# A minibinder on the exposed strand edge of FlbT

The surface this binder covered on the flagellar biosynthesis repressor FlbT was built around the open edge of a β-strand near the N-terminus. Hydrophobic side chains lay beside that edge, lysines flanked it, and a short helical stretch offered polar groups at one end. Everything said here about binding, whether a structure or an outcome, comes from computed predictions and not from measurement.

The target sequence was: MKSRLKIALKPGETIYVNGAVISVDRKVSLEFHNDVKFLLQNHVMQAEDATSPLRRLYLAVQTILMNAEAADQSRSQLGEIMPGLLDTFRDGDMPAKLGDIDRMVAAGQFYEALRSIRSLFPQEDALLGRALGDGNKRTPVAAA

The 63-residue starting binder was: MESYEKIIIHKGKKVKLRLVEDDEIVYLYINGKFFLMANDDPGESLAEQLEYYEDFAIEELNN

Modelled complex:
């Protein structure tokens, strides 16, 4: 009937909730009695790891969620990245999923967008590896 | 794509920890109902992580 989100954290872990960065010094569980925008520590992408078009999209959306002051610039980066992604990833269900992500971002559903982007990382890796051939790397990223 | 699970029975109730590949989050269920989520710790097995979080499930079952 009522769904309440519970999140367990170990000592030293952090969580991002509605723009706040929260750390804990002991084992806890947090229970949210209403909807929150959150990001678990394992889902935080570091800038140095955003080395593919879809990872750059992820970082831009993450920045909007975590940093309101950077949101306008990050939204502009999204507008530059998304057309290249749609042009590159034309097969299978990728165009539909990218369209869903674009709608989620426009609706302010950033953590749902991030989850959807992560689900596409294996498909991106397969495509980029196949496009590069074996043994090659460092393809220019069409993200910006 | 793939998932990994560890299950125990406590006082007739099924407690399950589930990790979805590439999600890096573990999900705890009590009798098939989602209960809590936590960061996956790649330095620990699912069995070790289930043991770590099961006290939250036991407290829920007792209340």
């Amino acid at each position: 009937m009522k769904s309440r989100l519970k999140i367990a954290l170990k000592p030293g872990e952090t969580i991002y909730v509605n723009g706040a960065v929260i750390s804990v010094d002991r084992k806890v569980s947090l229970e949210f009695h209403n909807d929150v925008k959150f990001l678990l520590q394992n889902h935080v992408m570091q800038a140095e790891d955003a080395t593919s078009p879809l990872r750059r999209l992820y970082l831009a959306v993450q920045t909007i969620l975590m940093n309101a002051e950077a949101a306008d610039q990050s939204r502009s980066q999204l507008g530059e990245i998304m057309p290249g992604l749609l042009d590159t990833f034309r097969d299978g269900d990728m165009p539909a999923k990218l369209g869903d992500i674009d709608r989620m971002v426009a609706a302010g559903q950033f953590y749902e967008a991030l989850r959807s982007i992560r689900s596409l990382f294996p498909q991106e890796d397969a495509l980029l590896g196949r496009a590069l051939g074996d043994g090659n790397k460092r393809t220019p990223v069409a993200a910006a | 794509m793939e998932s990994y699970e560890k299950i125990i029975i406590h006082k007739g109730k099924k407690v399950k920890l589930r990790l979805v590949e590439d999600d890096e989050i573990v999900y705890l269920y009590i009798n098939g109902k989602f209960f809590l989520m936590a960061n996956d710790d790649p330095g620990e097995s699912l069995a070790e992580q289930l043991e770590y979080y099961e006290d939250f499930a036991i407290e829920e079952l007792n209340n």

The binder's fourth strand paired with the target through backbone hydrogen bonds from M37 to FlbT K6 and A8. Its helix covered FlbT K27, V28 and S29, while its loops reached FlbT K10, N42, H43 and R118. Each round altered the parent sequence, meaning the best design up to that point. Below, target residues are marked as such, and all others belong to the binder.

## The loop beside FlbT N42 and H43

Round 1 made D23Y/I25V. D23 had hydrogen-bonded to FlbT H43 through both backbone and side chain and formed a salt bridge with FlbT R118, while I25 rested on FlbT L40 and H43. The pair was predicted to be harmless but brought no gain and was not kept. Y23 retained the backbone bond and lay against FlbT R118 and S119, and V25 kept the isoleucine's partners. Aromatic packing may have made up for the lost polar contacts.

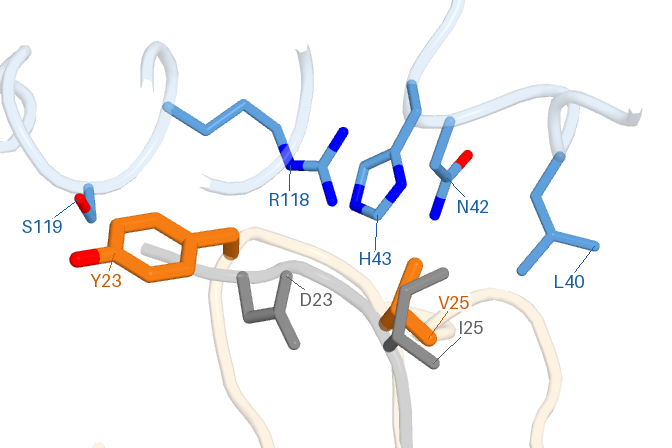
D23Y/I25V beside FlbT L40, N42, H43, R118 and S119, with old side chains in gray, new ones in orange and target residues in blue. Throughout, dashed lines are the polar contacts of just the one model drawn; the text goes by what most predictions agree on, which may be fewer bonds.

Round 2, D23L/F35D, changed the same aspartate along with F35, a fourth-strand residue lying against FlbT K6. The calculation strongly disfavored it. L23 kept only the backbone bond to FlbT H43, and D35 merely grazed FlbT R4 and K6. Aspartate is a poor strand former and cannot cover a lysine's aliphatic stem as a ring can, which plausibly contributed, though the two changes were not separated.

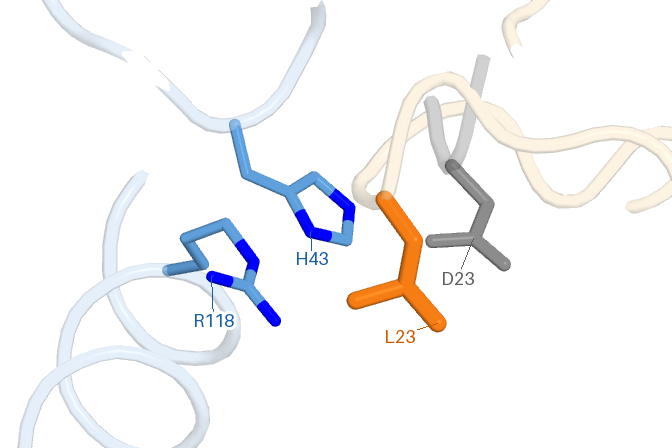
D23L with FlbT H43 and R118.

Round 3 made E24K, at a loop residue that leaned on FlbT N42 and hydrogen-bonded to it through the backbone. The modelled interface improved, and E24K entered the parent sequence. K24 made the same contacts, while D23 lost its salt bridge and M37 its contact with FlbT L40, so the contacts did not explain the gain. Reversing a charge in this very acidic loop may have eased repulsion within the binder.

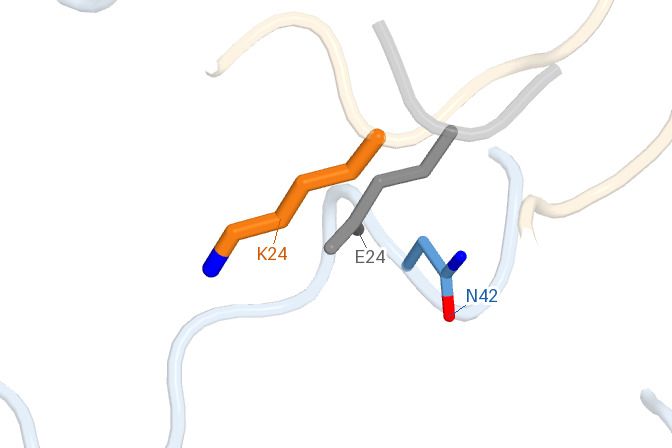
E24K next to FlbT N42.

## The paired strand and its surroundings

Round 4 combined Y4T/N39H. In the parent sequence, Y4 on the first strand lay against R138, T139 and P140 in the target's C-terminal tail. N39, ending the fourth strand, hydrogen-bonded to FlbT E13 and the backbone of FlbT N42. The changes were predicted to impair binding. T4 had no steady partner, and the binder shifted, with H39 adding hydrogen bonds but D40 losing its bond to FlbT N42. Either the lost aromatic packing or the bulkier histidine could have been responsible.

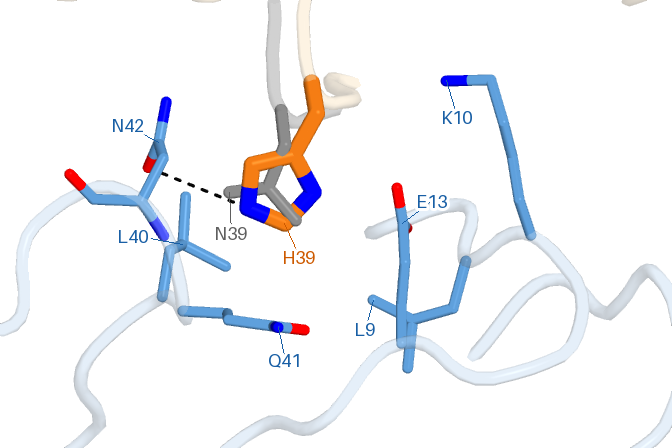
N39H among FlbT K10, E13, N42 and their neighbors.

In round 5 came M37A/L46K. The M37 side chain had nestled against FlbT L5 and F38, whereas L46 in the helix only brushed FlbT R138. The modelled interface deteriorated sharply. A37 preserved the backbone pairing but lost the packing, K46 made no lasting contact, and the binder moved on the target. Strand pairing probably needed a hydrophobic side chain to seat it, although the new lysine may also have disturbed the binder's fold.

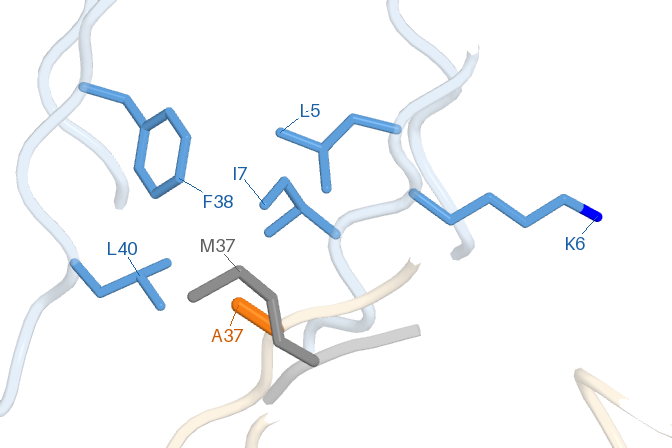
M37A facing FlbT L5, K6, I7, F38 and L40.

## The charged rim

Round 6 tried D55Y, at a helix position that formed a salt bridge with FlbT K27. The calculation was indifferent, and the parent sequence stood. Y55 lay along the same lysine, suggesting that packing could stand in for charge pairing here.

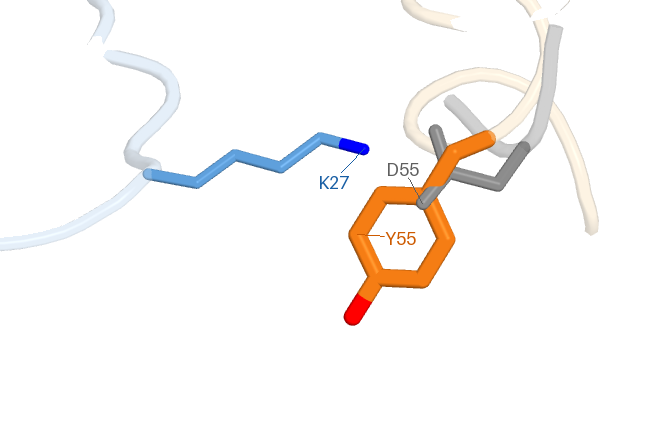
D55Y beside FlbT K27.

Round 7 made D40V in the loop after the fourth strand. D40 had bonded to FlbT N42 through its backbone and paired with FlbT R138 through its carboxylate. This was predicted to be very harmful. V40 kept the backbone bond without the salt bridge, and the binder shifted, separating A38 from FlbT A8 and Y52 from FlbT K10. Beyond removing a charge, the β-branched valine may have fitted badly in a turn suited to aspartate.

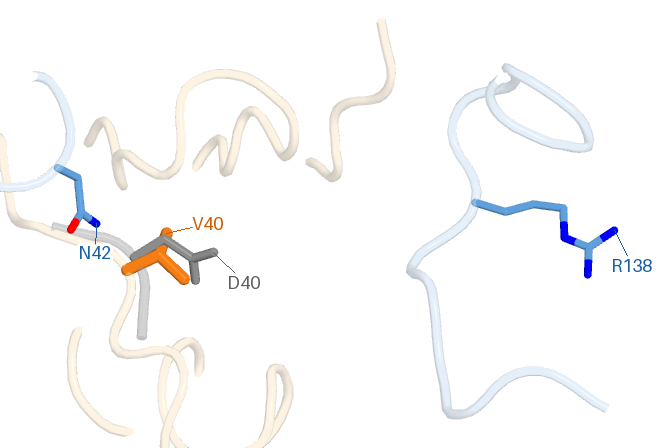
D40V with FlbT N42 and R138.

Round 8 introduced R18L on the second strand, where the arginine had no persistent contact with the target. It was predicted to be harmless, without benefit, and was set aside. Leucine found no partner either, as expected for a position outside the interface.

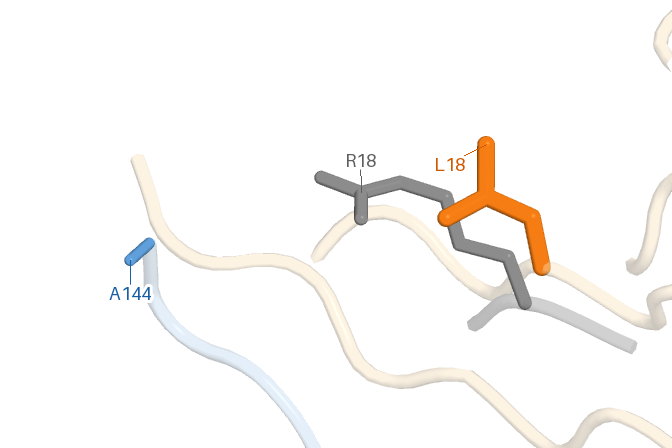
R18L, with FlbT A144 also drawn.

Round 9, S3Y/D40N, changed a first-strand serine that skimmed FlbT P140, together with the aspartate that contacted FlbT N42 and R138. Binding was predicted to be severely impaired. Y3 made no steady contact, N40 kept only the backbone bond, and L19 came away from FlbT R138. Asparagine nearly matches aspartate in shape, so this result and D40V together suggested that the charge mattered, whether to the target or to the loop itself. A cost from Y3 could not be excluded.

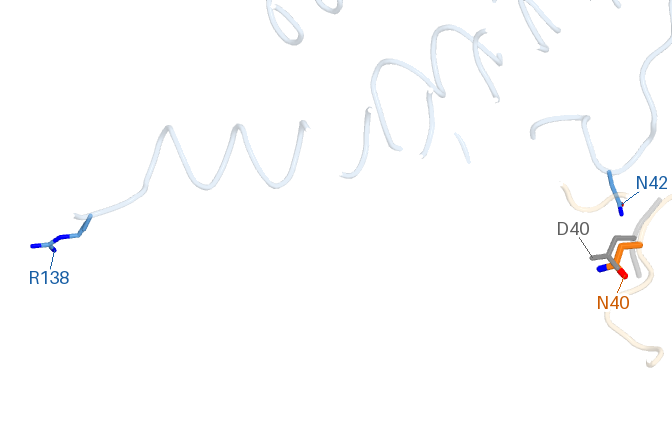
D40N with FlbT N42 and R138.

Round 10 moved one residue along with D41A, where the aspartate had formed a salt bridge with FlbT K10. The modelled interface was about as good as before, and the change was not retained. A41 scarcely reached the lysine. The bridge seemed dispensable, perhaps because E44 also paired with FlbT K10.

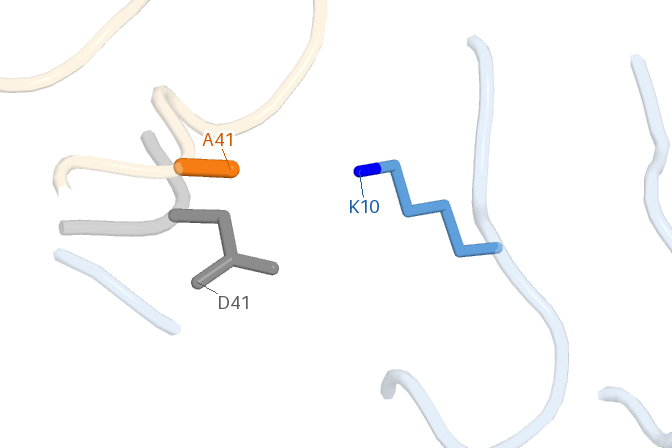
D41A near FlbT K10.

## The helix face and the strands near the target's tail

Round 11 made F56Y, at the helix residue that covered FlbT A8, K27, V28 and S29. The calculation disfavored it. Y56 kept that packing and added a hydrogen bond to the backbone of FlbT V28, but FlbT K27 lost both its hydrogen bond with Y52 and its salt bridge with D55. Accommodating a hydroxyl in this snug site apparently cost more than the new bond returned.

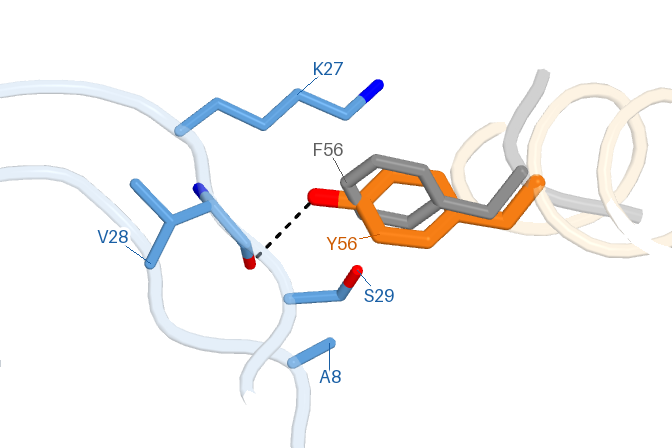
F56Y against FlbT A8, K27, V28 and S29.

Round 12 paired L19G/E44Q. L19 on the second strand had touched FlbT R138, and the loop residue E44 had a salt bridge with FlbT K10. Together they were predicted to be harmful. G19 lost the contact, and Q44 held the lysine by a neutral hydrogen bond. Glycine tends to destabilize a sheet, so the cost may have lain in the binder's fold as well as in its contacts.

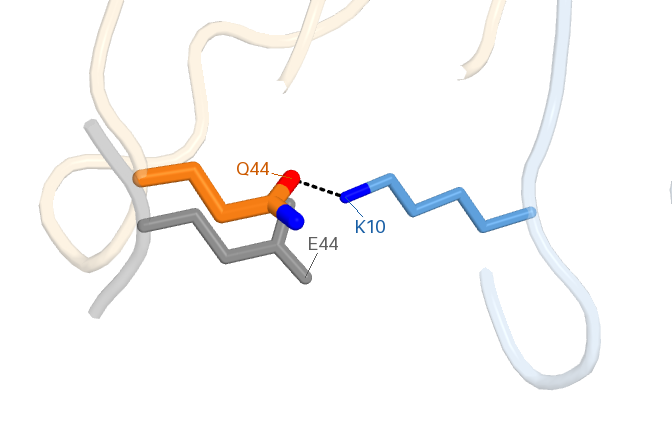
E44Q beside FlbT K10.

In round 13, S3M replaced the serine that lightly touched FlbT P140. The predicted effect was neutral, leaving the parent sequence in place. M3 settled on no target residue, so its extra hydrophobic surface presumably went unused.

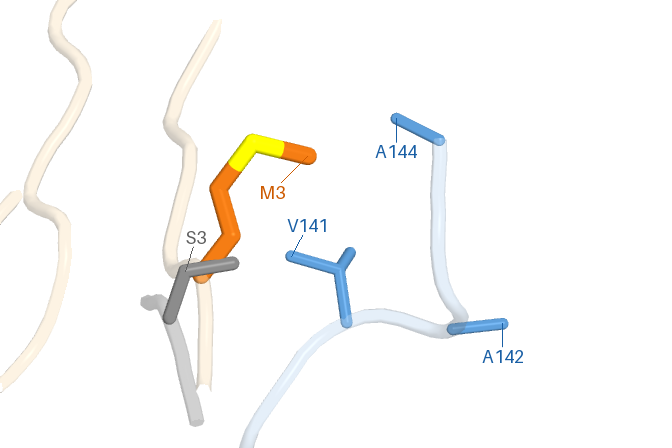
S3M, with FlbT V141, A142 and A144 drawn.

Round 14 made E5W/F56Y. E5 on the first strand had rested on FlbT V141, and F56 on the patch around FlbT A8 and V28. The modelled interface deteriorated. W5 had no stable contact, and Y56 again bonded to the backbone of FlbT V28. This time the neighboring bonds to FlbT K27 survived, which pointed toward burial of the hydroxyl as the shared problem, though tryptophan may have contributed.

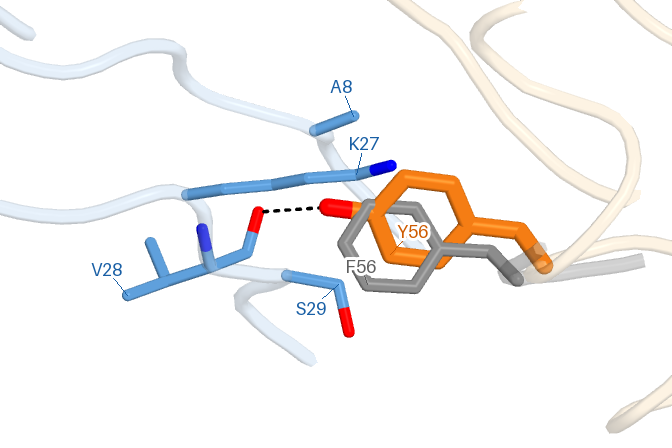
F56Y, from the E5W/F56Y pair, with FlbT A8, K27, V28 and S29.

## The hydrophobic patch beside the strand edge

Round 15 introduced E2R/M37L. E2 had only glanced off FlbT P140, while M37 sat on FlbT L5 and F38. The pair was predicted to be helpful, and both changes joined E24K in the parent sequence. R2 had no steady partner. L37 kept the pairing and packing and also reached FlbT I7, making a better hydrophobic fit the likely explanation, although neither change was tested alone. D23 regained its bridge to FlbT R118, while L19 and D40 lost FlbT R138, so that tail contact was probably not the whole reason aspartate suited position 40.

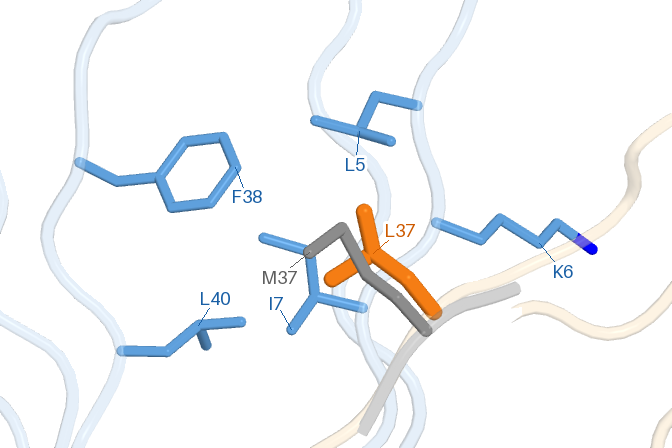
M37L among FlbT L5, K6, I7, F38 and L40.

Round 16 tried L37V/N39V, changing the leucine that touched FlbT L5, I7 and F38 and the asparagine that bonded to FlbT E13 and N42. It was heavily disfavored by the calculation. V37 stayed paired, but its side chain reached only FlbT I7, and V39 touched FlbT N42 without any hydrogen bonds. Valine suits strands, yet it was probably too short at one site and lacked the polar group needed at the other.

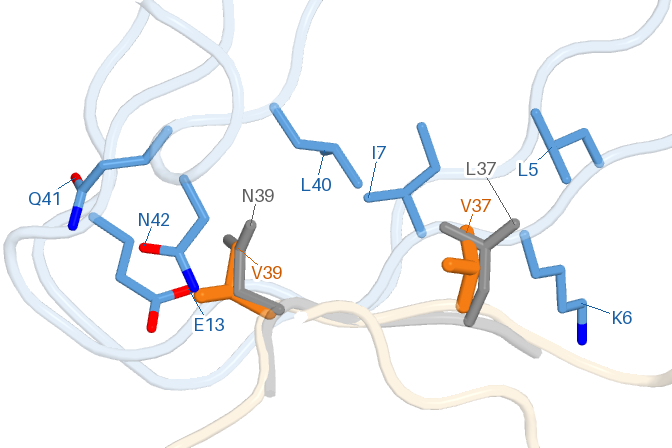
L37V/N39V with FlbT L5, I7, E13, N42 and nearby residues.

Round 17, L37F/D40E, altered the same leucine along with D40, which by then contacted only FlbT N42, through its backbone. The changes were predicted to impair binding. F37 kept the leucine's partners and added FlbT L40, and E40 kept the backbone bond, but F34 lost its hold on FlbT L5. The ring may have crowded its neighbor, or the longer glutamate may have suited the loop less well.

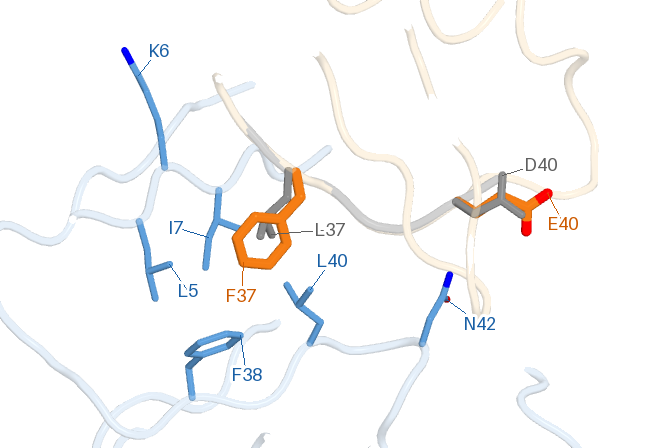
L37F/D40E with FlbT L5, K6, I7, F38, L40 and N42.

## The interface as a whole

The best design came from round 15 and carried E2R/E24K/M37L. The calculation favored it strongly over the starting binder, and its interface was predicted with confidence.

Its sequence was: MRSYEKIIIHKGKKVKLRLVEDDKIVYLYINGKFFLLANDDPGESLAEQLEYYEDFAIEELNN

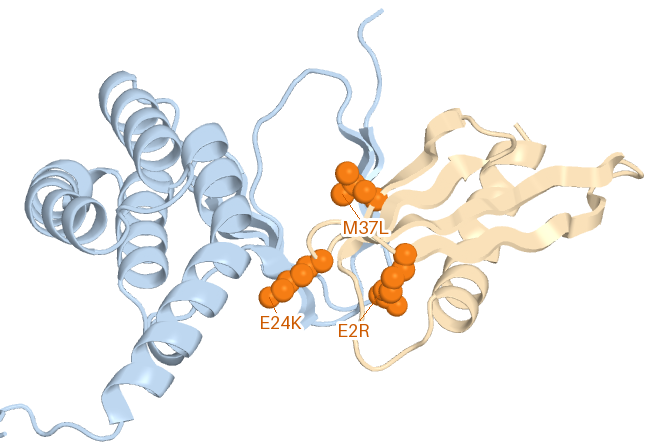
The final complex, with FlbT in pale blue, the binder in pale orange and the E2R/E24K/M37L side chains as orange spheres.

The predictions favored a binder that paired a strand with FlbT K6 and A8 and backed it with hydrophobic side chains at positions 34 to 37. At 37, the best design set leucine against FlbT L5, I7 and F38. Methionine also served, whereas designs with alanine, valine or phenylalanine fared worse, each alongside a second change. The predictions also preferred phenylalanine to tyrosine at 56, asparagine at 39 for FlbT E13 and N42, aspartate at 40, and lysine to glutamate at 24.

The rim was more forgiving, since salt bridges from 23, 41 and 55 could each be given up at little predicted cost, while larger side chains near the target's tail gained nothing. The changes to avoid, on these predictions, were those that stripped hydrophobic cover from the paired strand, neutralized position 40, put glycine in the sheet, or introduced a hydroxyl into the packed site at 56.